User: The target is a bacterial DNA-binding transcriptional regulator of the MarR family.

Target sequence: MHTSRGIKTASPSSDQLNDCNCTALRKASRRLSQLYDSALAPTGLKSTQYSILSEISRWTETPPTVRQLADALVMDRSTLGHNLRPLERDQLVSMAGVETDRRRRHVGLTQKGVATFAEAKKLWRTAQNHFEKRFGASQSAELRGILLGIAADGAFAQPMSASASTR

Starting minibinder: MTIEELLIELLDKTDGSPARKAEFFNFFVNRYNALVELHGLSHEDALEKVRGQFEENYKEYFKQ

Folding the sequences together gives this model.
């Protein structure tokens, strides 16, 4: 319940929230999570967990370190560490590396993790197809390109007054 | 040569504790299986990848 309801008017803050790039993305993300979580439910995975397993699976030369995985997922490292615990507990991932620095440890899929990911990918495909059927396949590809472009732009992570050198 | 035989060979060359060696044994067995089952590598290519990763990084892993 927001405290801004003292007077019933057409609130500019309501319109500004619809104009806010961040709020719009968050609302869309929550709606898509509802769809993808539902599709993945038979595996016991949430869409976030699927994304983590999927990213690990993309590393064919050397499994990623926790730091590399967090960077690839655009996640805070402590948040990723928290998310990795249930995956490790459920034996979907294993970790090995520098004893004194968990962030430099590598994360790989276990045999159970590979099997679970393969099953989850089939279910994920049904959510992808459902979304693309309703949203449009061409429009989906376009949207994904825009969103991944935003995710890759490190300048958004810099203080606005110090954006001159971000490479 | 099996993945187990390779890992025994590689880990026998390190000064790591038994617990550390067991951790890496489990990790690399899983890595081998993923290379074969998920990435479609042959047995020989998967062994070569595991050996390369171990040789590239073991000094840091077992540094005292």
């Amino acid at each position: 319940m927001h405290t801004s309801r003292g007077i019933k008017t057409a609130s500019p803050s309501s319109d500004q929230l619809n104009d806010c790039n961040c709020t719009a993305l968050r609302k869309a993300s929550r709606r898509l999570s509802q769809l993808y979580d539902s599709a993945l439910a038979p595996t016991g995975l949430k869409s976030t967990q699927y994304s983590i397993l999927s990213e690990i699976s993309r590393w064919t030369e050397t499994p990623p370190t926790v730091r590399q995985l967090a960077d690839a997922l655009v996640m805070d490292r402590s948040t990723l560490g928290h998310n990795l615990r249930p995956l490790e507990r459920d034996q979907l991932v294993s970790m090995a590396g520098v004893e004194t620095d968990r962030r430099r440890r590598h994360v790989g899929l276990t045999q159970k993790g590979v099997a679970t990911f393969a099953e989850a990918k089939k279910l994920w495909r049904t959510a992808q197809n459902h979304f693309e059927k309703r949203f449009g396949a061409s429009q989906s590809a376009e949207l994904r390109g825009i969103l991944l472009g935003i995710a890759a732009d490190g300048a958004f992570a810099q203080p606005m007054s110090a954006s001159a050198s971000t490479r | 040569m099996t993945i187990e035989e390779l890992l025994i060979e590689l880990l026998d060359k390190t000064d790591g504790s038994p617990a550390r060696k067991a951790e890496f044994f489990n990790f690399f067995v899983n890595r081998y299986n993923a290379l074969v089952e998920l990435h479609g590598l042959s047995h020989e290519d998967a062994l070569e990848k595991v050996r390369g990763q171990f040789e590239e990084n073991y000094k840091e892993y077992f540094k005292q």

Advisor: Every structure and effect here is computed, not measured, and comes from comparing predicted interfaces.

User: How does Y to N at position 61 of the binder change affinity for the target?

Advisor: It probably leaves it about unchanged, so the starting design remains the running best. In helix 3, Y61 rests against the target's G97 and H106. Asparagine instead touches V98 and hydrogen-bonds to its backbone, while the binder's E23 gains a bond to the G97 backbone. The new contacts may offset the lost ring.

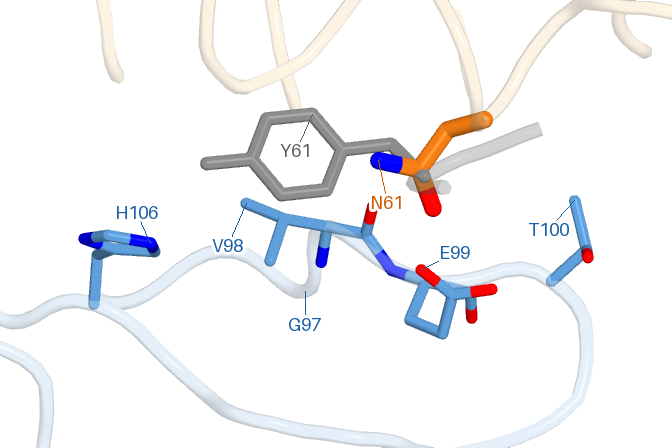
Y to N at position 61 near the target's G97, V98 and H106, with the old side chain gray, the new one orange and target residues blue. Dashes in these pictures mark polar contacts in a single prediction; the text counts only contacts that most of the models share.

User: Do F to P at position 24 and H to W at position 39 together make this a weaker binder?

Advisor: Yes, it is predicted to be weaker, and both edits are dropped. In helix 2, F24 covers the target's A96 and G97, while H39 touches S57 and T60 and hydrogen-bonds to the S57 backbone. The variant has no reliable placement on the target. Proline can disrupt a helix and tryptophan is much bulkier than histidine, so either could be responsible.

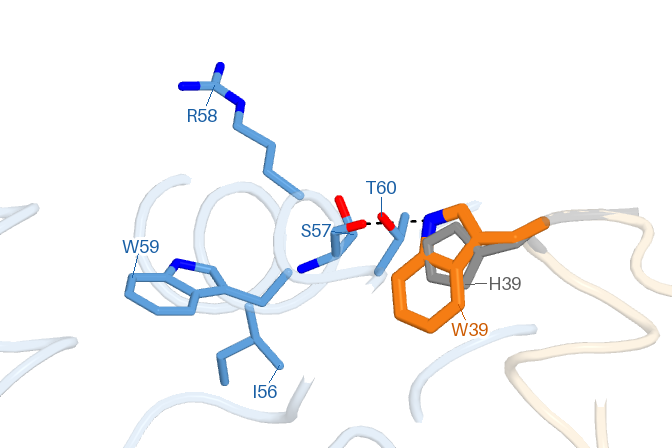
H to W at position 39, with the target's S57, W59 and T60.

User: Rate F to M at position 27 as a modification to binding.

Advisor: Very harmful, most likely. From helix 2, F27 lies against the target's P63 and the strand residues S94, M95, A96, H106, V107 and G108. With methionine, the prediction finds no convincing complex. This patch seems to need a broad, rigid ring, and being hydrophobic is apparently not enough.

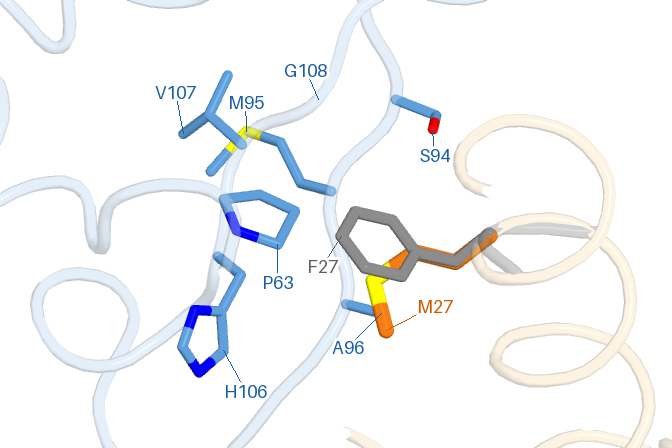
F to M at position 27, laid onto the earlier design's pose, with the target's P63, S94 to A96 and H106 to G108.

User: How do F to G at position 27 and A to L at position 34 change affinity?

Advisor: They probably lower it sharply. Glycine removes the F27 ring and favors helices poorly, while leucine enlarges a helix 2 residue that only grazes the target's L109 and V114. No dependable bound structure emerges. Losing the ring could explain this, so the pair says little about leucine at 34.

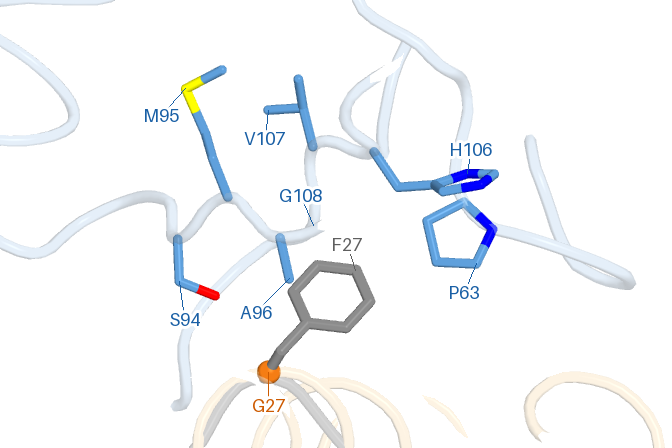
F to G at position 27, laid onto the earlier design's pose, with the target's P63, A96, H106 and G108.

User: Does E to Y at position 23 weaken the binder?

Advisor: Yes, greatly, according to the prediction. E23, in helix 2, leans on the target's A96 and forms a salt bridge with R105. Tyrosine is neutral and larger, and the variant has no clear binding position. Lost charge pairing, added bulk or both may be the cause.

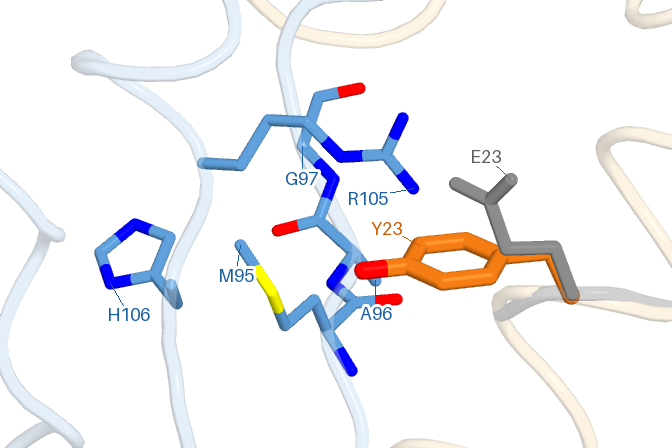
E to Y at position 23, laid onto the earlier design's pose, with the target's A96 and R105.

User: Rate N to D at position 30 combined with R to Q at position 31.

Advisor: Beneficial, most likely, and this variant becomes the running best. Both sit in helix 2. D30 keeps the contact with the target's T110 and trades a hydrogen bond to the Q111 backbone for one to S94. Q31 stays against P63 but loses arginine's bonds to the backbone of W59 and T60. Those bonds appear dispensable, but the contacts do not reveal which edit brings the gain.

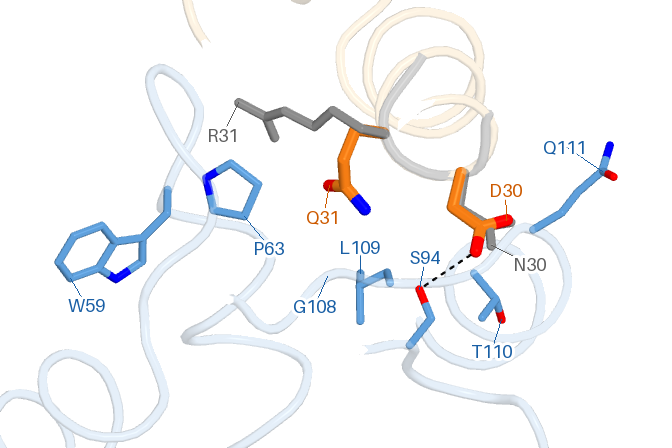
N to D at position 30 and R to Q at position 31, with the target's W59, P63, S94, T110 and Q111.

User: How do R to K at position 20 and N to Q at position 33 change affinity?

Advisor: They probably make little difference, and neither is kept. In helix 2, R20 hydrogen-bonds to the target's G97 backbone and pairs with E99, whereas lysine merely brushes G97. The longer Q33 settles against the target's Q111, which asparagine hardly reaches. The effects may cancel, or both may be small.

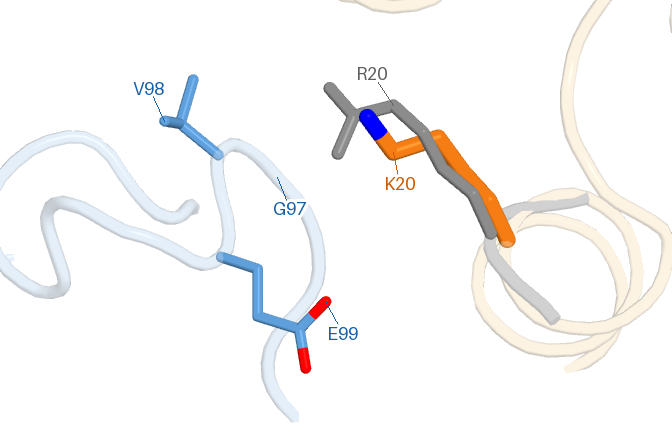
R to K at position 20, with the target's G97, V98 and E99.

User: Does Q to N at position 31 make the binder weaker?

Advisor: No, predicted binding is about the same, and Q31 stays. Both amides rest on the target's P63, so the shorter one seems to do the same job.

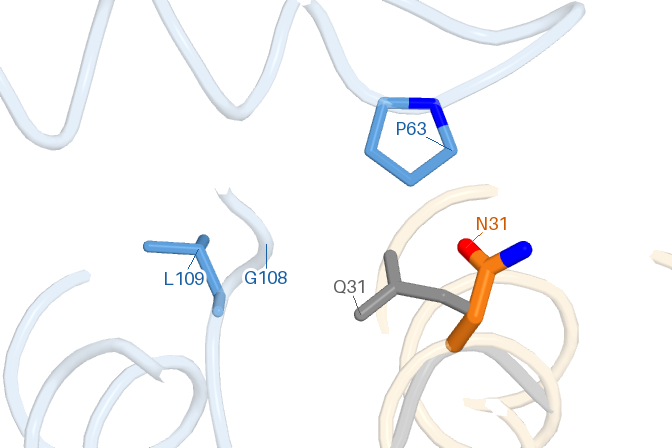
Q to N at position 31, with the target's P63, G108 and L109.

User: Rate H to F at position 39.

Advisor: Harmful, most likely. H39 touches the target's T60 and hydrogen-bonds to the S57 backbone. Phenylalanine lies against both residues, but its ring has no nitrogen to donate that bond. Packing alone apparently cannot replace it.

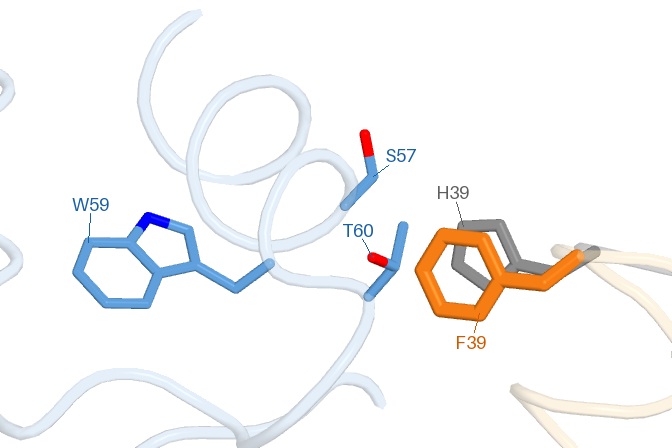
H to F at position 39, with the target's S57, W59 and T60.

User: How does K to Y at position 49 change affinity?

Advisor: It probably lowers it a great deal. K49, in helix 3, lies along the target's E61 and forms a salt bridge with it. With tyrosine, the binder is no longer placed with confidence. A flexible, positive side chain seems to suit this acidic loop residue much better than a neutral ring.

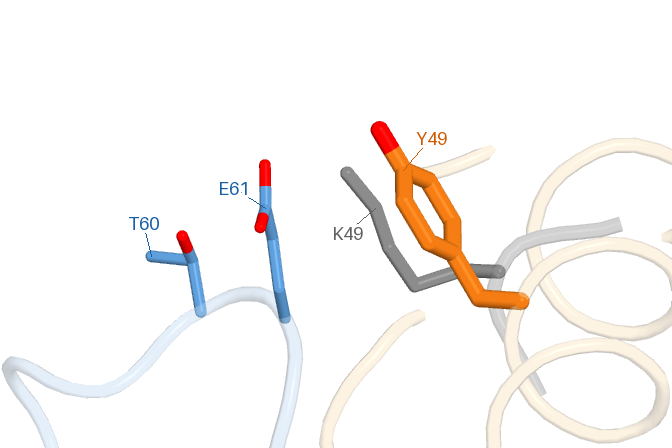
K to Y at position 49, with the target's T60 and E61.

User: Does S to D at position 17 weaken binding?

Advisor: No, it is predicted to be essentially unchanged, and the edit is not adopted. Neither residue makes lasting contact with the target from this binder loop, which probably explains why the added charge matters little.

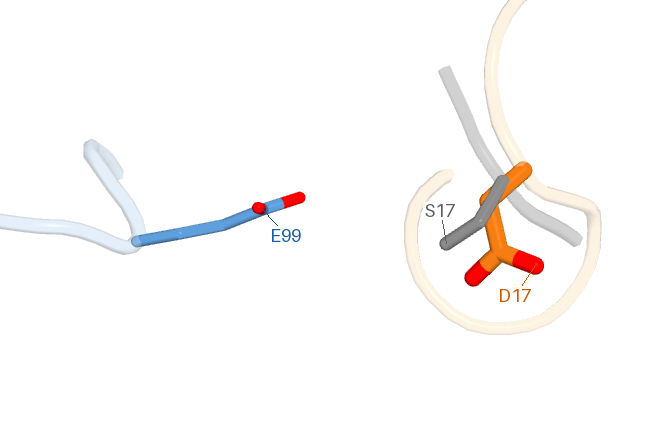
S to D at position 17, with the target's E99.

User: Rate N to L at position 33.

Advisor: Neutral, most likely, so N33 stays. Leucine rests on the target's Q111, which asparagine only skims. As in the variant with glutamine here, closer contact brings no clear gain, perhaps because a polar partner offers little hydrophobic surface to bury.

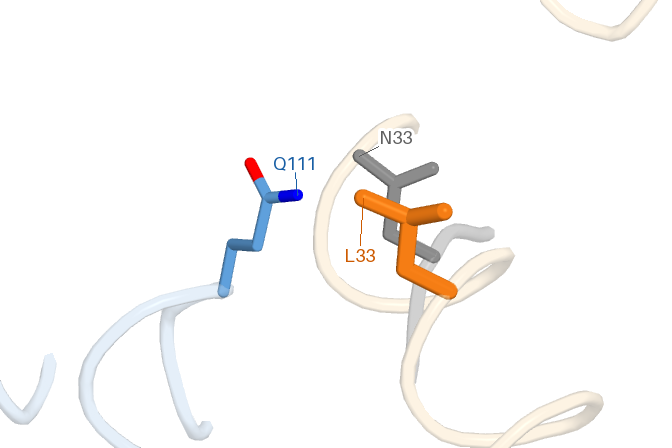
N to L at position 33, with the target's Q111.

User: How does D to E at position 30 change affinity?

Advisor: It probably leaves it much as it is, and D30 is retained. Glutamate keeps the charge and the contact with the target's T110, but hydrogen-bonds to the Q111 backbone instead of S94. The bond to S94 therefore looks replaceable.

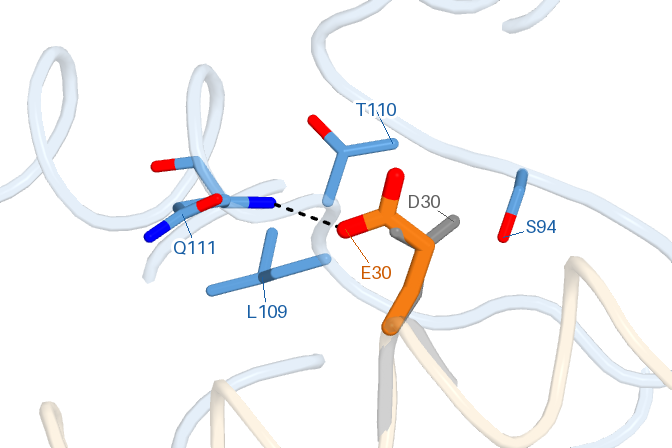
D to E at position 30, with the target's S94, T110 and Q111.

User: Does H to S at position 39 make the binder weaker?

Advisor: Yes, weaker in the prediction. Serine loses the bond to the target's S57 backbone and scarcely reaches T60, and the binder's L38 also loses contact with S57. Phenylalanine has bulk and serine has polarity, but this position seems to need histidine's combination of reach and hydrogen bonding.

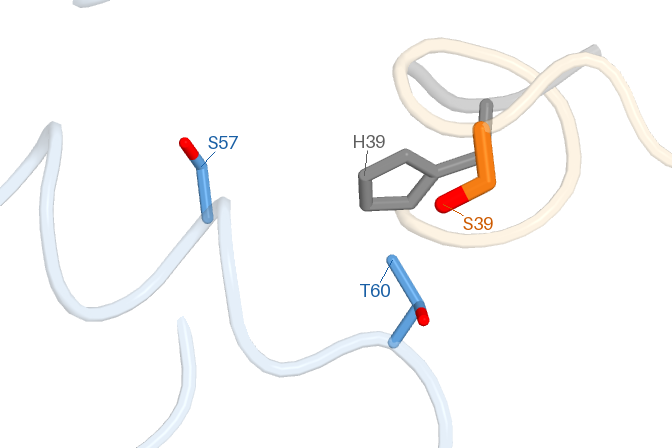
H to S at position 39, with the target's S57 and T60.

User: Rate L to Y at position 38.

Advisor: Very harmful, most likely. L38, near the end of helix 2, fits against the target's S57 and F117. The tyrosine variant gives no trustworthy complex, possibly because a long ring with a polar tip cannot fit where leucine does.

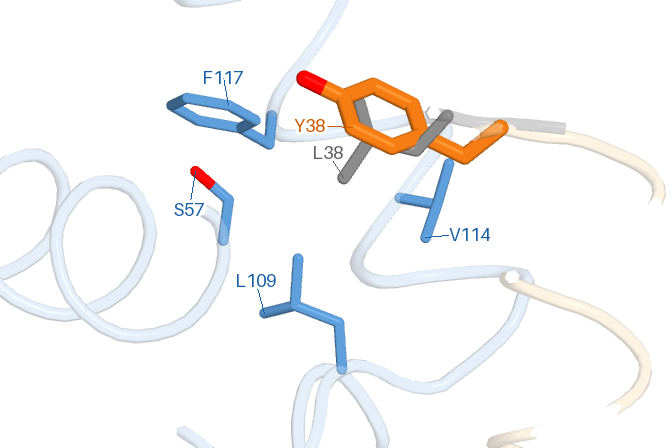
L to Y at position 38, with the target's S57, V114 and F117.

User: How does E to V at position 37 change affinity?

Advisor: It probably raises it, and the edit joins D30 and Q31 in the running best. In helix 2, E37 hydrogen-bonds to the target's Q111. Valine gives that up and sits against V114, while the binder's N33 now rests on Q111. Covering a nonpolar side chain seems to be worth more here than the hydrogen bond.

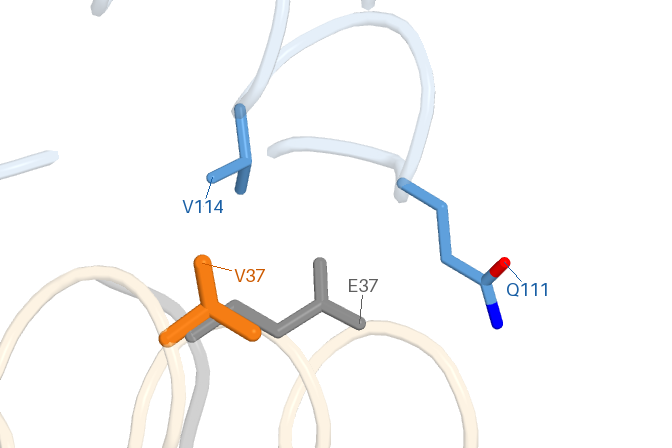
E to V at position 37, with the target's Q111 and V114.

User: Does A to M at position 34 weaken the binder?

Advisor: No, it is predicted to bind far more strongly, making this the new running best. Alanine just grazes the target's V114, whereas methionine reaches S57, L109 and V114, plausibly filling a largely hydrophobic gap. Elsewhere, the binder's L35 meets the target's T60, and its Q53 leaves P63 and hydrogen-bonds to the T60 backbone. The gain comes despite the binder's E23 moving close to the target's similarly charged E99.

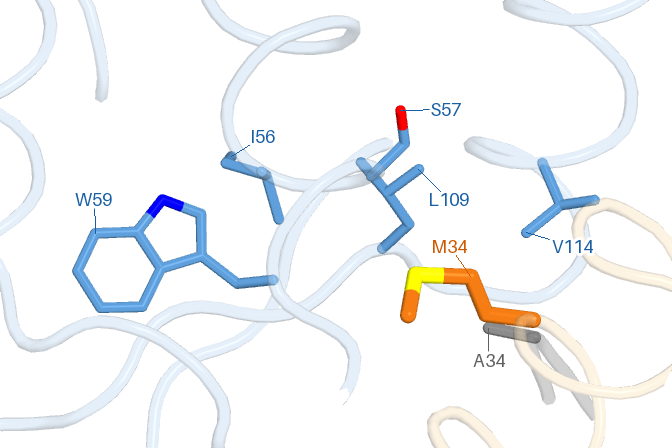
A to M at position 34, with the target's S57, L109 and V114.

User: Rate R to K at position 20 combined with V to D at position 37.

Advisor: Harmful, most likely, so neither is kept. K20 preserves the bond to the target's G97 backbone, but D37 hardly touches V114. The binder's N33 loses Q111, its L38 loses V114, and its Q53 swaps a bond to the E61 backbone for contact with P63. A new bond from the binder's N57 to the target's T62 does not appear to compensate. A charge beside nonpolar V114 is the likelier cause, though this variant does not separate the edits.

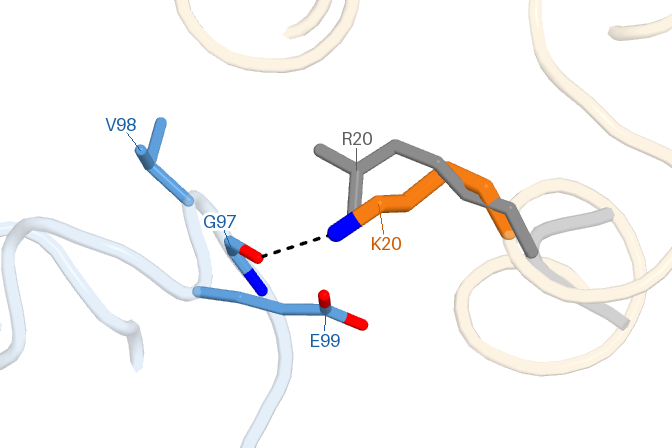
R to K at position 20, with the target's G97, V98 and E99.

User: Which design is best overall?

Advisor: The one combining N to D at position 30, R to Q at position 31, A to M at position 34 and E to V at position 37. It has a confidently modelled interface and is predicted to bind far better than the starting design.

Final sequence: MTIEELLIELLDKTDGSPARKAEFFNFFVDQYNMLVVLHGLSHEDALEKVRGQFEENYKEYFKQ

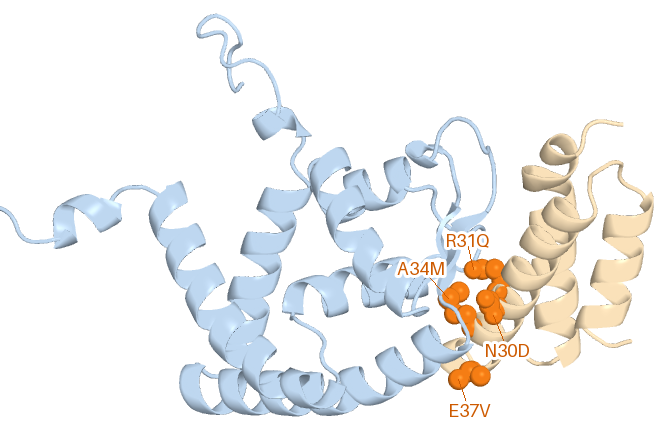
The whole final complex, with the target pale blue, the binder pale orange and side chains that differ from the start as orange spheres.

User: What does this target want from a binder?

Advisor: The predictions favor a hydrophobic face on helix 2: the F27 ring on the target's strands and P63, a long nonpolar M34 against L109 and V114, a small nonpolar V37 on V114, and L38 against F117. Around it, they favor an acidic E23 for the target's R105, a basic K49 for its E61, and H39 to hydrogen-bond to its S57 backbone. D30 with Q31 is favored as a pair, with similar side chains tolerated at either position, while binder positions 17, 33 and 61 accept the changes tried.

They disfavor removing the ring at 27, placing tyrosine at 23, 38 or 49, replacing H39, and probably putting an acidic residue at 37.